# Side-chain changes in a minibinder against RsfS

The chosen site on the ribosomal silencing factor RsfS from Erysipelotrichaceae mixes aromatic and aliphatic side chains with charged ones, across strands, helices and loops. A binder has to cover the greasy surface while accommodating the polar groups beside it.

Target sequence: MNEILKKAVHALDEKKANRITVYDFREINPYMEYVVIASASNQRQVWALADHVVDSAKEAGYDLRAIEGTRESRWVLVDLHDVVVHVFLEEEREHYGLEKLYADVPRLEAL

Starting design, a helical minibinder of 67 residues: SEEEEEELEQGEQALRIAKRIYELIGFEDEFEEVVEEVIEEAEDDETLDDIVVEVLEEYRKLLKAMR

Predicted structure:
Amino acid sequence: MNEILKKAVHALDEKKANRITVYDFREINPYMEYVVIASASNQRQVWALADHVVDSAKEAGYDLRAIEGTRESRWVLVDLHDVVVHVFLEEEREHYGLEKLYADVPRLEAL
Amino acid sequence: SEEEEEELEQGEQALRIAKRIYELIGFEDEFEEVVEEVIEEAEDDETLDDIVVEVLEEYRKLLKAMR
Repeated sequence: MNEILKKAVHALDEKKANRITVYDFREINPYMEYVVIASASNQRQVWALADHVVDSAKEAGYDLRAIEGTRESRWVLVDLHDVVVHVFLEEEREHYGLEKLYADVPRLEAL
Repeated sequence: SEEEEEELEQGEQALRIAKRIYELIGFEDEFEEVVEEVIEEAEDDETLDDIVVEVLEEYRKLLKAMR
């Protein structure tokens, strides 16, 4: 298992993210290897989850390339190069339909 | 209204994320073109958030074309 992927998933799980789902892009996309999608139960938790992922990655020696979102966002993207993490407020997750778009992308079982 | 401002801010952030998603698969040029087409065809009552949903649906076609 990719070490940064494991760190990201564990960080989300530690903060009680909902429905942590991992998509394997390695056979599809040369620019990133995994996409992780999770949701938060409330607005403050959205940023808290993203921030914890960032902190956990940095503690493990991985570089943050970018974060898209603020404390007020209902959808935050954390770009860790090979791993991209999406955190949604739970009620917004189906609205954007991102997972329907990945229907043909292999899913990994949650850790 | 406060609700309208929050919806606009959410839509703007979602659009930035959609742009990043396109860039992450190497289609940054396609993003701008798709956004322009979606906006031109949007109905009067569509929010920026709705536009992002349509832009992401076009992303699926691009993703499938990579195979």

All structures and shifts in binding described here came from computation, not experiment. Each trial changed the current lead, which was initially the starting design.

## Trial 1

Binder Glu6 went to Gln, Gln13 to His, Leu24 to Ile and Leu56 to Ser. On the target, Glu6 had grazed Arg74, Gln13 lay against Gly69, Leu24 contacted Asn29, Met32 and Val84, and Leu56 rested on Trp75 and Tyr96.

The variant was expected to be a weaker binder and was dropped. His13 gained hydrogen bonds, but Ile24 lost the backbone bond to target Asn29, and Ser56 hardly reached the target. Removing nonpolar cover from the aromatic rings was one plausible cost.

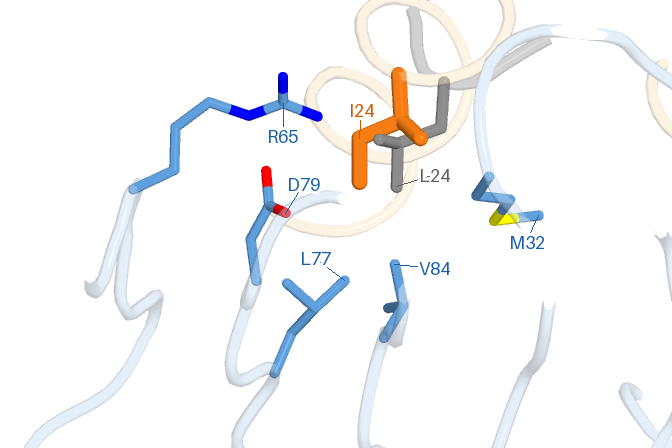
Binder Leu24 to Ile near target Met32, Asp79 and Val84, with the old side chain gray, the new one orange and target residues blue. In every panel, a dashed line is a polar contact in that particular model; the description keeps to bonds found in a majority of the models.

## Trial 2

Binder Gln13 became Phe, Arg20 Leu, Glu57 Tyr and Lys64 Asn. Gln13 had touched target Gly69, while Arg20 lay on Leu77 and formed salt bridges with Glu68 and Asp79. Glu57 and Lys64 made only glancing contact.

By the model, this design was far less likely to bind, and it was discarded. Phe13 moved onto target Thr70, and Leu20 retained only Leu77. Losing the arginine's charge pairing probably hurt, although binder Arg16 picked up target Glu68.

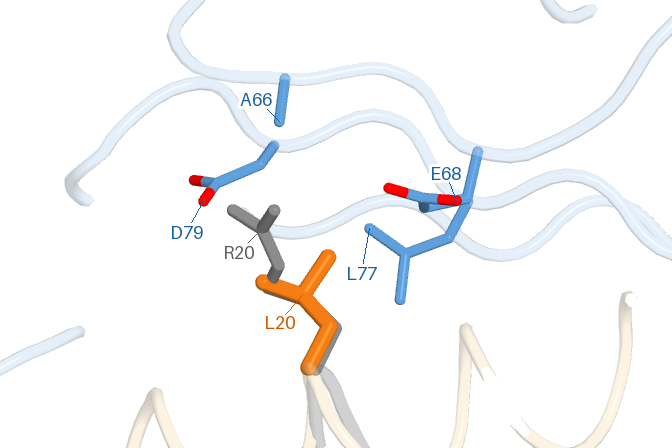
Binder Arg20 to Leu beside target Glu68, Leu77 and Asp79.

## Trial 3

Binder Leu63, which sat against target Phe25 and Tyr102 from helix 3, was shortened to Ala.

Predicted binding was about the same, and the current lead stayed. Ala63 had no lasting contact, suggesting that the leucine's packing had contributed little.

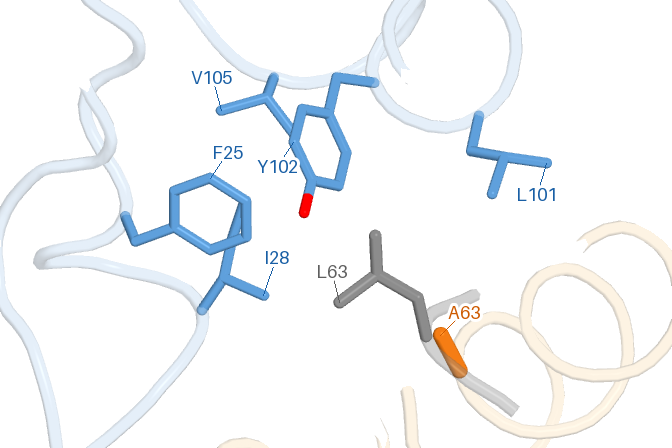
Binder Leu63 to Ala near target Phe25, Ile28 and Tyr102.

## Trial 4

The binder changes were Ile17 to Phe, Ile25 to Tyr, Asp50 to His and Leu63 to Glu. Ile17 had lain on the target strand at Trp75, Val76 and Leu77, and Leu63 on Phe25 and Tyr102. Ile25 skimmed target Asn29 and Tyr31, and Asp50 had no stable partner.

The result was far inferior by the score and was set aside. Phe17 kept target Trp75 but shifted toward Glu68 and Gly69, Tyr25 reached Phe25, Asn29 and Met32, and Glu63 put a charge against nonpolar Ile28. A ring may have been too bulky at 17, though its effect was not isolated.

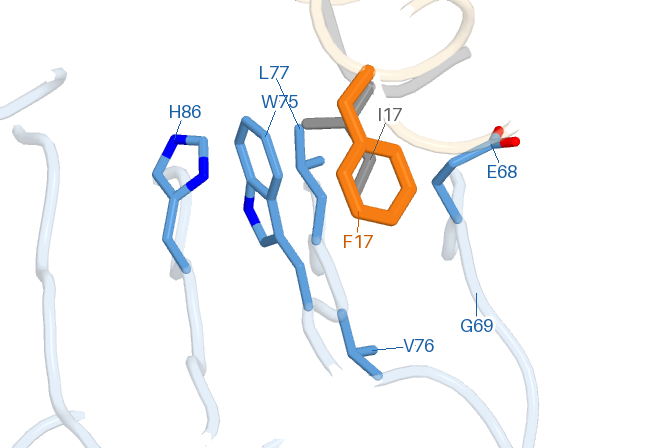
Binder Ile17 to Phe among target Glu68, Gly69, Trp75 and Leu77.

## Trial 5

Binder Phe27, in helix 2 and without a regular target partner, was changed to Leu.

The model rated binding about equally likely, so the change was not adopted. Leu27 also stayed off the interface, which probably explained the indifference.

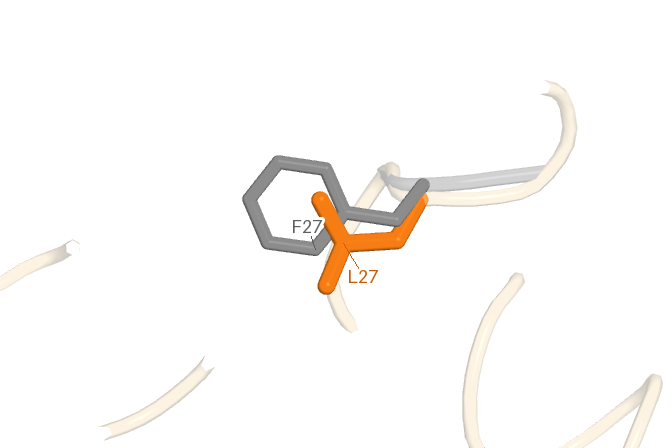
Binder Phe27 to Leu, with no target residue near enough to draw.

## Trial 6

Binder Gln13, lying against the target loop at Gly69, was trimmed to Ala.

The score was comparable, and the current lead remained. Ala13 only brushed target Ser73, so the glutamine's amide appeared dispensable.

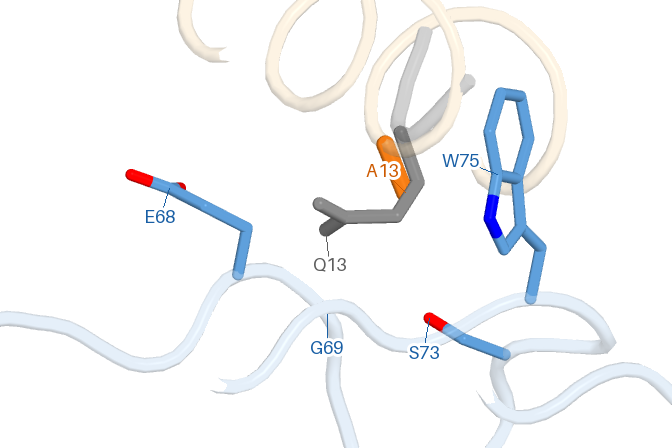
Binder Gln13 to Ala near target Gly69 and Ser73.

## Trial 7

Binder Ile17 went to Tyr, Arg20 to Gln, Tyr59 to Phe and Arg67 to Trp. On the target, Ile17 had covered Trp75 to Leu77, Arg20 paired with Glu68 and Asp79, Tyr59 met Leu101 and Tyr102, and Arg67 bonded to the Asp104 backbone.

A far weaker binder was expected, and the variant was rejected. The model could not place it reliably, so no new contacts could be read. Bulk at 17 and lost charge at 20 were suspects, by analogy with earlier trials.

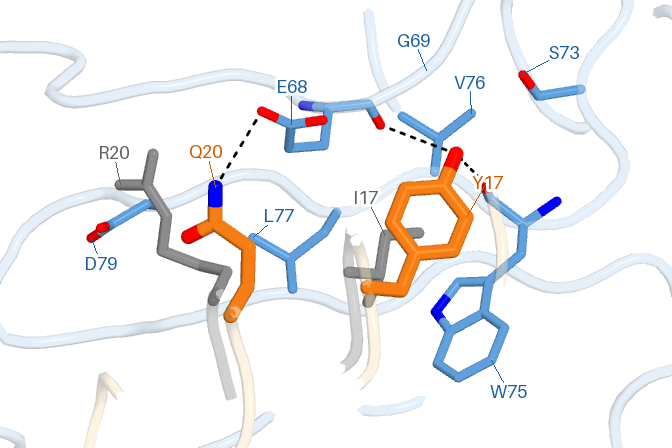
Binder Ile17 to Tyr and Arg20 to Gln near target Glu68, Trp75, Leu77 and Asp79.

## Trial 8

Binder Leu24 became Val, Gly26 Ile, Leu56 Ile and Leu63 Tyr. Leu24 had contacted target Asn29, Met32 and Val84, while Gly26 just reached Tyr31. Leu56 covered target Trp75 and Tyr96, and Leu63 met Phe25 and Tyr102.

This combination was inferior by the score and went no further. Val24 traded target Val84 for Phe25, Ile56 kept both aromatic partners, and Ile26 and Tyr63 made little or no contact. Side chains branched near the backbone may have fitted poorly at 24 and 56, but the contacts did not settle this.

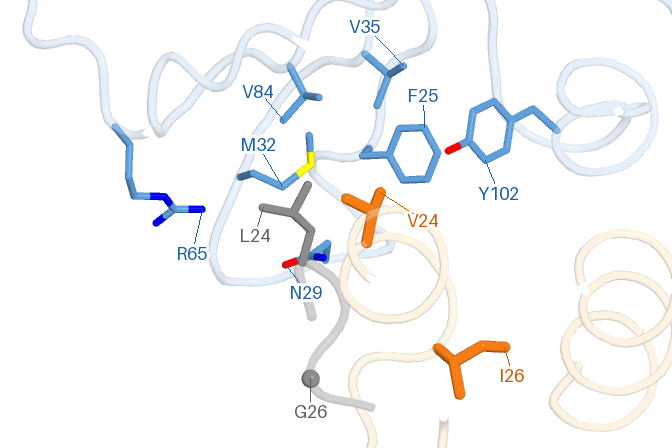
Binder Leu24 to Val and Gly26 to Ile near target Phe25, Asn29, Met32 and Val84.

## Trial 9

Binder Lys64, in marginal contact with target Asp104, was replaced by Tyr.

Expected binding was essentially unchanged, and Lys64 was retained. Tyr64 hydrogen-bonded to the target Leu101 backbone and leaned on Asp104. Contacts lost by binder Gln10 and Met66 may have offset these gains.

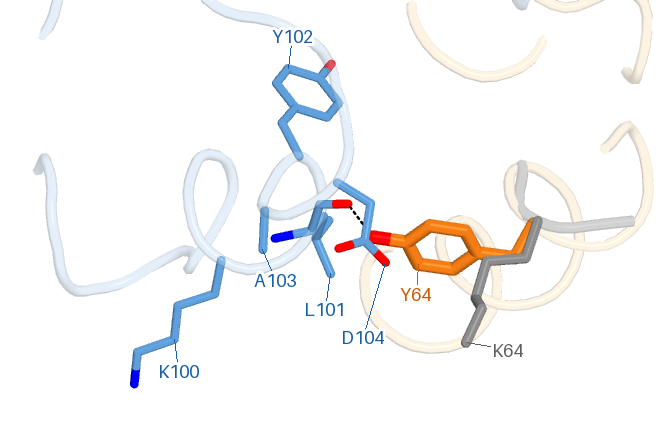
Binder Lys64 to Tyr beside target Leu101 and Asp104.

## Trial 10

The binder changes were Gln13 to Asn, Ile17 to Ala, Ile25 to Val and Gly26 to Ala. Gln13 had touched target Gly69 and Ile17 the Trp75 to Leu77 strand, while Ile25 and Gly26 hovered near Tyr31.

The design was about as likely to bind, by the model, and did not displace the current lead. Asn13 hydrogen-bonded to target Ser73, Ala26 settled on Tyr31, and Ala17 still reached Trp75 and Leu77. Position 17 seemed to tolerate shrinking better than enlargement.

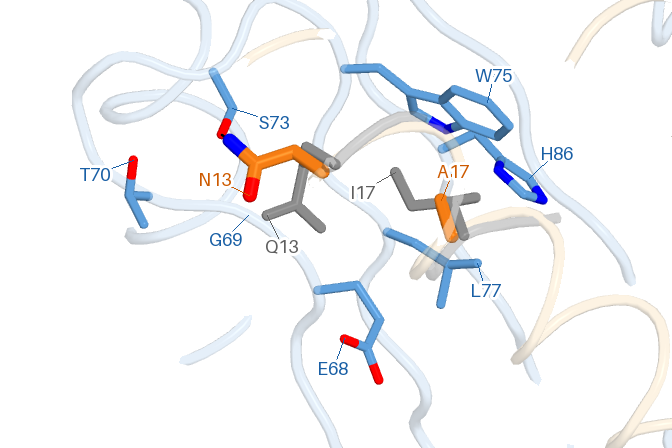
Binder Ile17 to Ala and Gln13 to Asn near target Ser73, Trp75 and Leu77.

## Trial 11

Binder Asp49 was changed to Asn. From helix 3, it had pressed against and hydrogen-bonded to target His95 and Tyr96.

The variant was expected to be a stronger binder and became the current lead. Asn49 kept only the bond to target Tyr96, while binder Gln10 left that tyrosine and gained contacts with Glu72 and Ser73. A neutral group was probably cheaper to bury than a carboxylate, particularly near target Glu92.

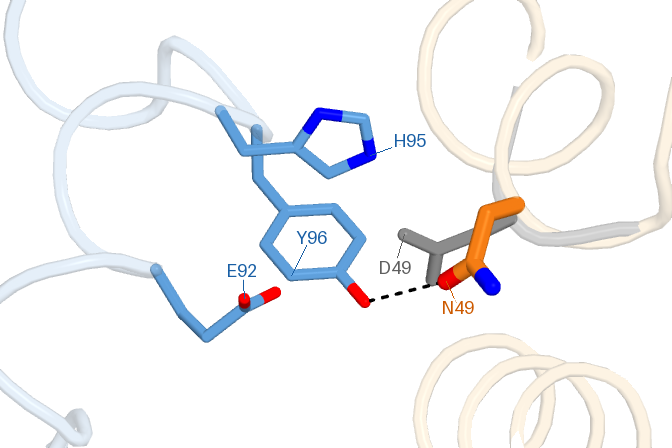
Binder Asp49 to Asn near target Glu92, His95 and Tyr96.

## Trial 12

Binder Gln13 went to Val, Leu24 to His, Phe27 to Leu and Asn49 to Ser. Gln13 had touched target Gly69, Leu24 contacted Asn29, Met32 and Val84, and Asn49 bonded to Tyr96. Phe27 lay away from the interface.

The design was superior by the score, and all four changes were carried forward. Val13 stayed on target Gly69, His24 kept the leucine's contacts and added a hydrogen bond to Asp79, and Ser49 bonded to His95 and Tyr96. These polar matches plausibly helped, though none was tested alone.

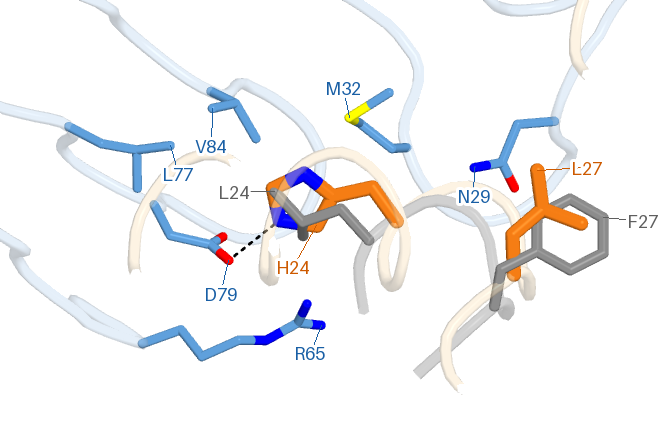
Binder Leu24 to His and Phe27 to Leu, with target Asn29, Met32, Asp79 and Val84.

## Trial 13

Binder Ile25 became Val, Tyr59 Phe, Arg60 Gln and Leu63 Phe. In the current lead, Ile25 touched target Asn29 and Leu63 touched Ile28. Tyr59 and Arg60 lay on target Leu101, with Arg60 also bonding to the Lys100 backbone.

By the model, the variant was more likely to bind, and it took over as the current lead. Val25 drew back, Phe59 and Gln60 preserved their predecessors' contacts, and Phe63 spanned target Ile28 and Val105. Wider nonpolar cover and less positive charge beside target Lys100 could both have contributed.

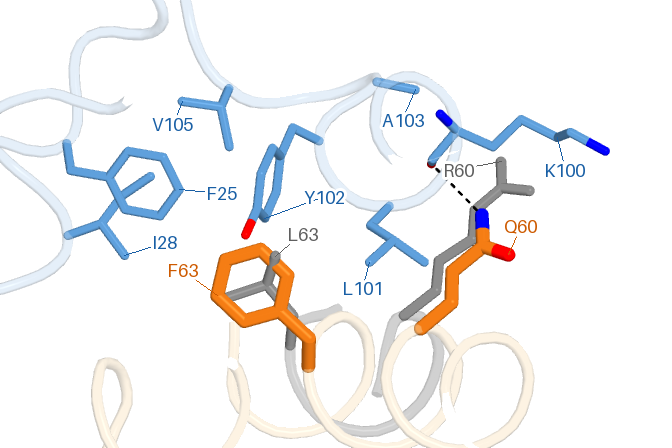
Binder Leu63 to Phe and Arg60 to Gln near target Ile28, Lys100, Leu101 and Val105.

## Trial 14

The binder changes were Asp50 to Ile, Leu56 to Phe, Phe63 to Thr and Arg67 to Lys. On the target, Asp50 had skimmed His95, Leu56 covered Tyr96 and Leu101, Phe63 covered Ile28 and Val105, and Arg67 held Asp104.

The result was expected to be a much weaker binder and was abandoned. Phe56 switched to target Trp75 and Leu98, which binder Ile21 no longer touched, while the other new residues made little or no contact. The ring may have crowded the interface's nonpolar center.

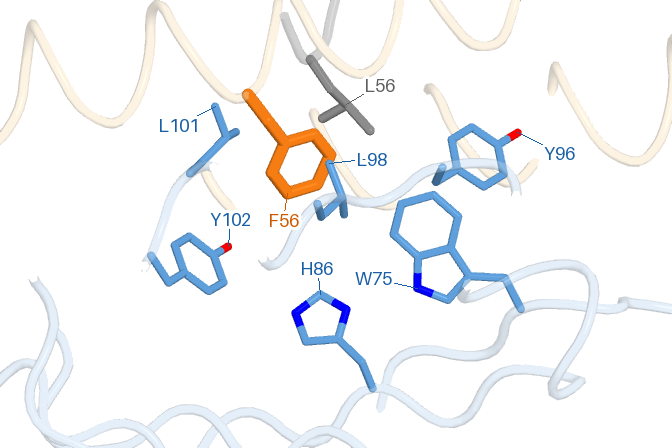
Binder Leu56 to Phe among target Trp75, Tyr96, Leu98 and Leu101.

## Trial 15

Binder Gln10 went to Gly, and Ala14, Arg20 and Phe59 each to Tyr. Gln10 had bonded to the target backbone at Glu72 and Arg74, and Ala14 sat against Trp75 and Tyr96. Arg20 paired with target Glu68, and Phe59 touched Leu101.

By the score this design was far inferior, so the current lead stood. Gly10 lost contact, Tyr14 bonded to the target Arg74 backbone but left Tyr96, Tyr20 packed without a salt bridge, and Tyr59 added Tyr102. Lost polar anchors and crowding at 14 were plausible causes.

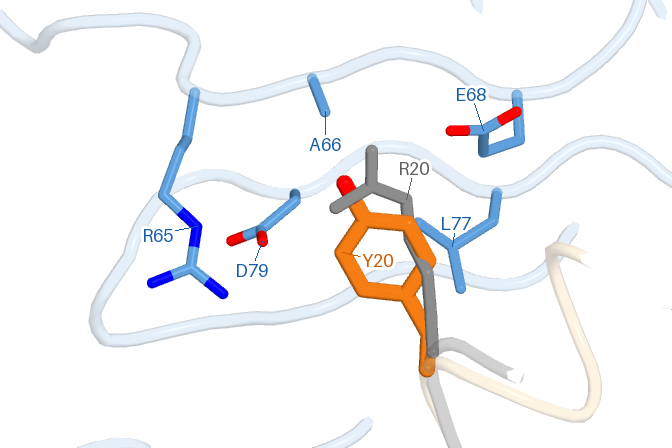
Binder Arg20 to Tyr beside target Glu68, Leu77 and Asp79.

## Trial 16

The binder's terminal Arg67, which lay against target Asp104 and bonded to its backbone, was changed to His.

Predicted binding stayed level, and Arg67 was kept. His67 merely grazed target Ile28, implying that the terminal hydrogen bond mattered little.

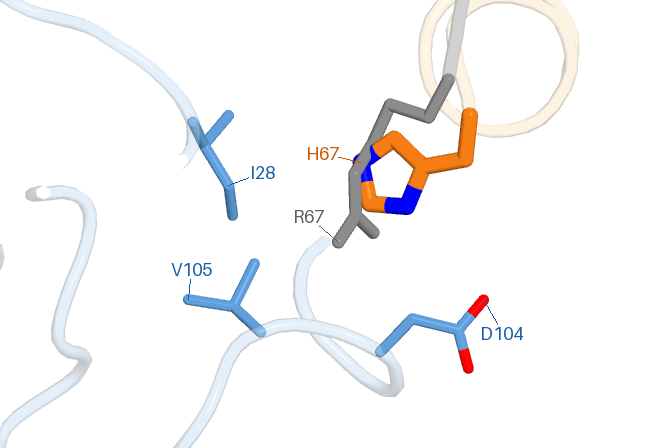
Binder Arg67 to His near target Ile28 and Asp104.

## The resulting design

The best design was that of trial 13, which built on trials 11 and 12. It had a confidently modelled interface and was expected to be a far stronger binder than the starting design.

Its sequence: SEEEEEELEQGEVALRIAKRIYEHVGLEDEFEEVVEEVIEEAEDDETLSDIVVEVLEEFQKLFKAMR

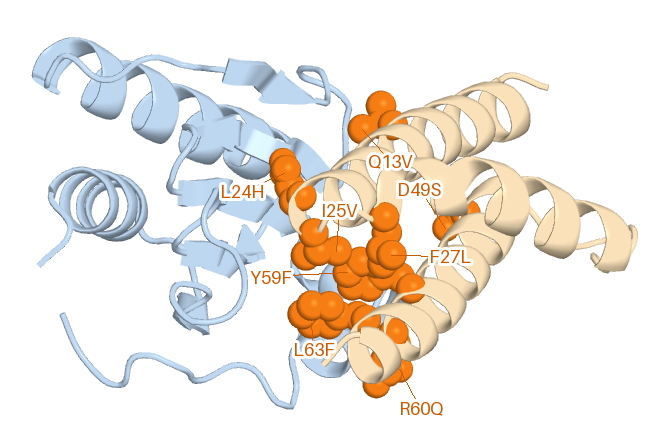
The final complex, with the target pale blue, the binder pale orange and side chains that differ from the start as orange spheres.

## What the predictions favored

The center of the site, around target Trp75, Leu77, Tyr96 and Leu101, favored small to medium nonpolar side chains: binder Ala14, Ile17, Ile21, Val52, Val53 and Leu56. Binder Phe59 and Phe63 extended this cover across target Leu101, Ile28 and Val105.

Around it, the predictions favored matched polar groups: binder Gln10 at the target's Glu72 and Arg74 backbone, Arg20 at Glu68, His24 at Asp79 and Gln60 at the Lys100 backbone. The clearest lesson from a single change was a neutral hydrogen-bonding residue in place of Asp at binder position 49, facing target His95 and Tyr96.

The patterns to avoid were aromatic rings at binder positions 13, 14 and 17, Ile or Val at 24, and replacement of Arg20 or Leu56. Each appeared only alongside other changes, so its individual cost remained uncertain.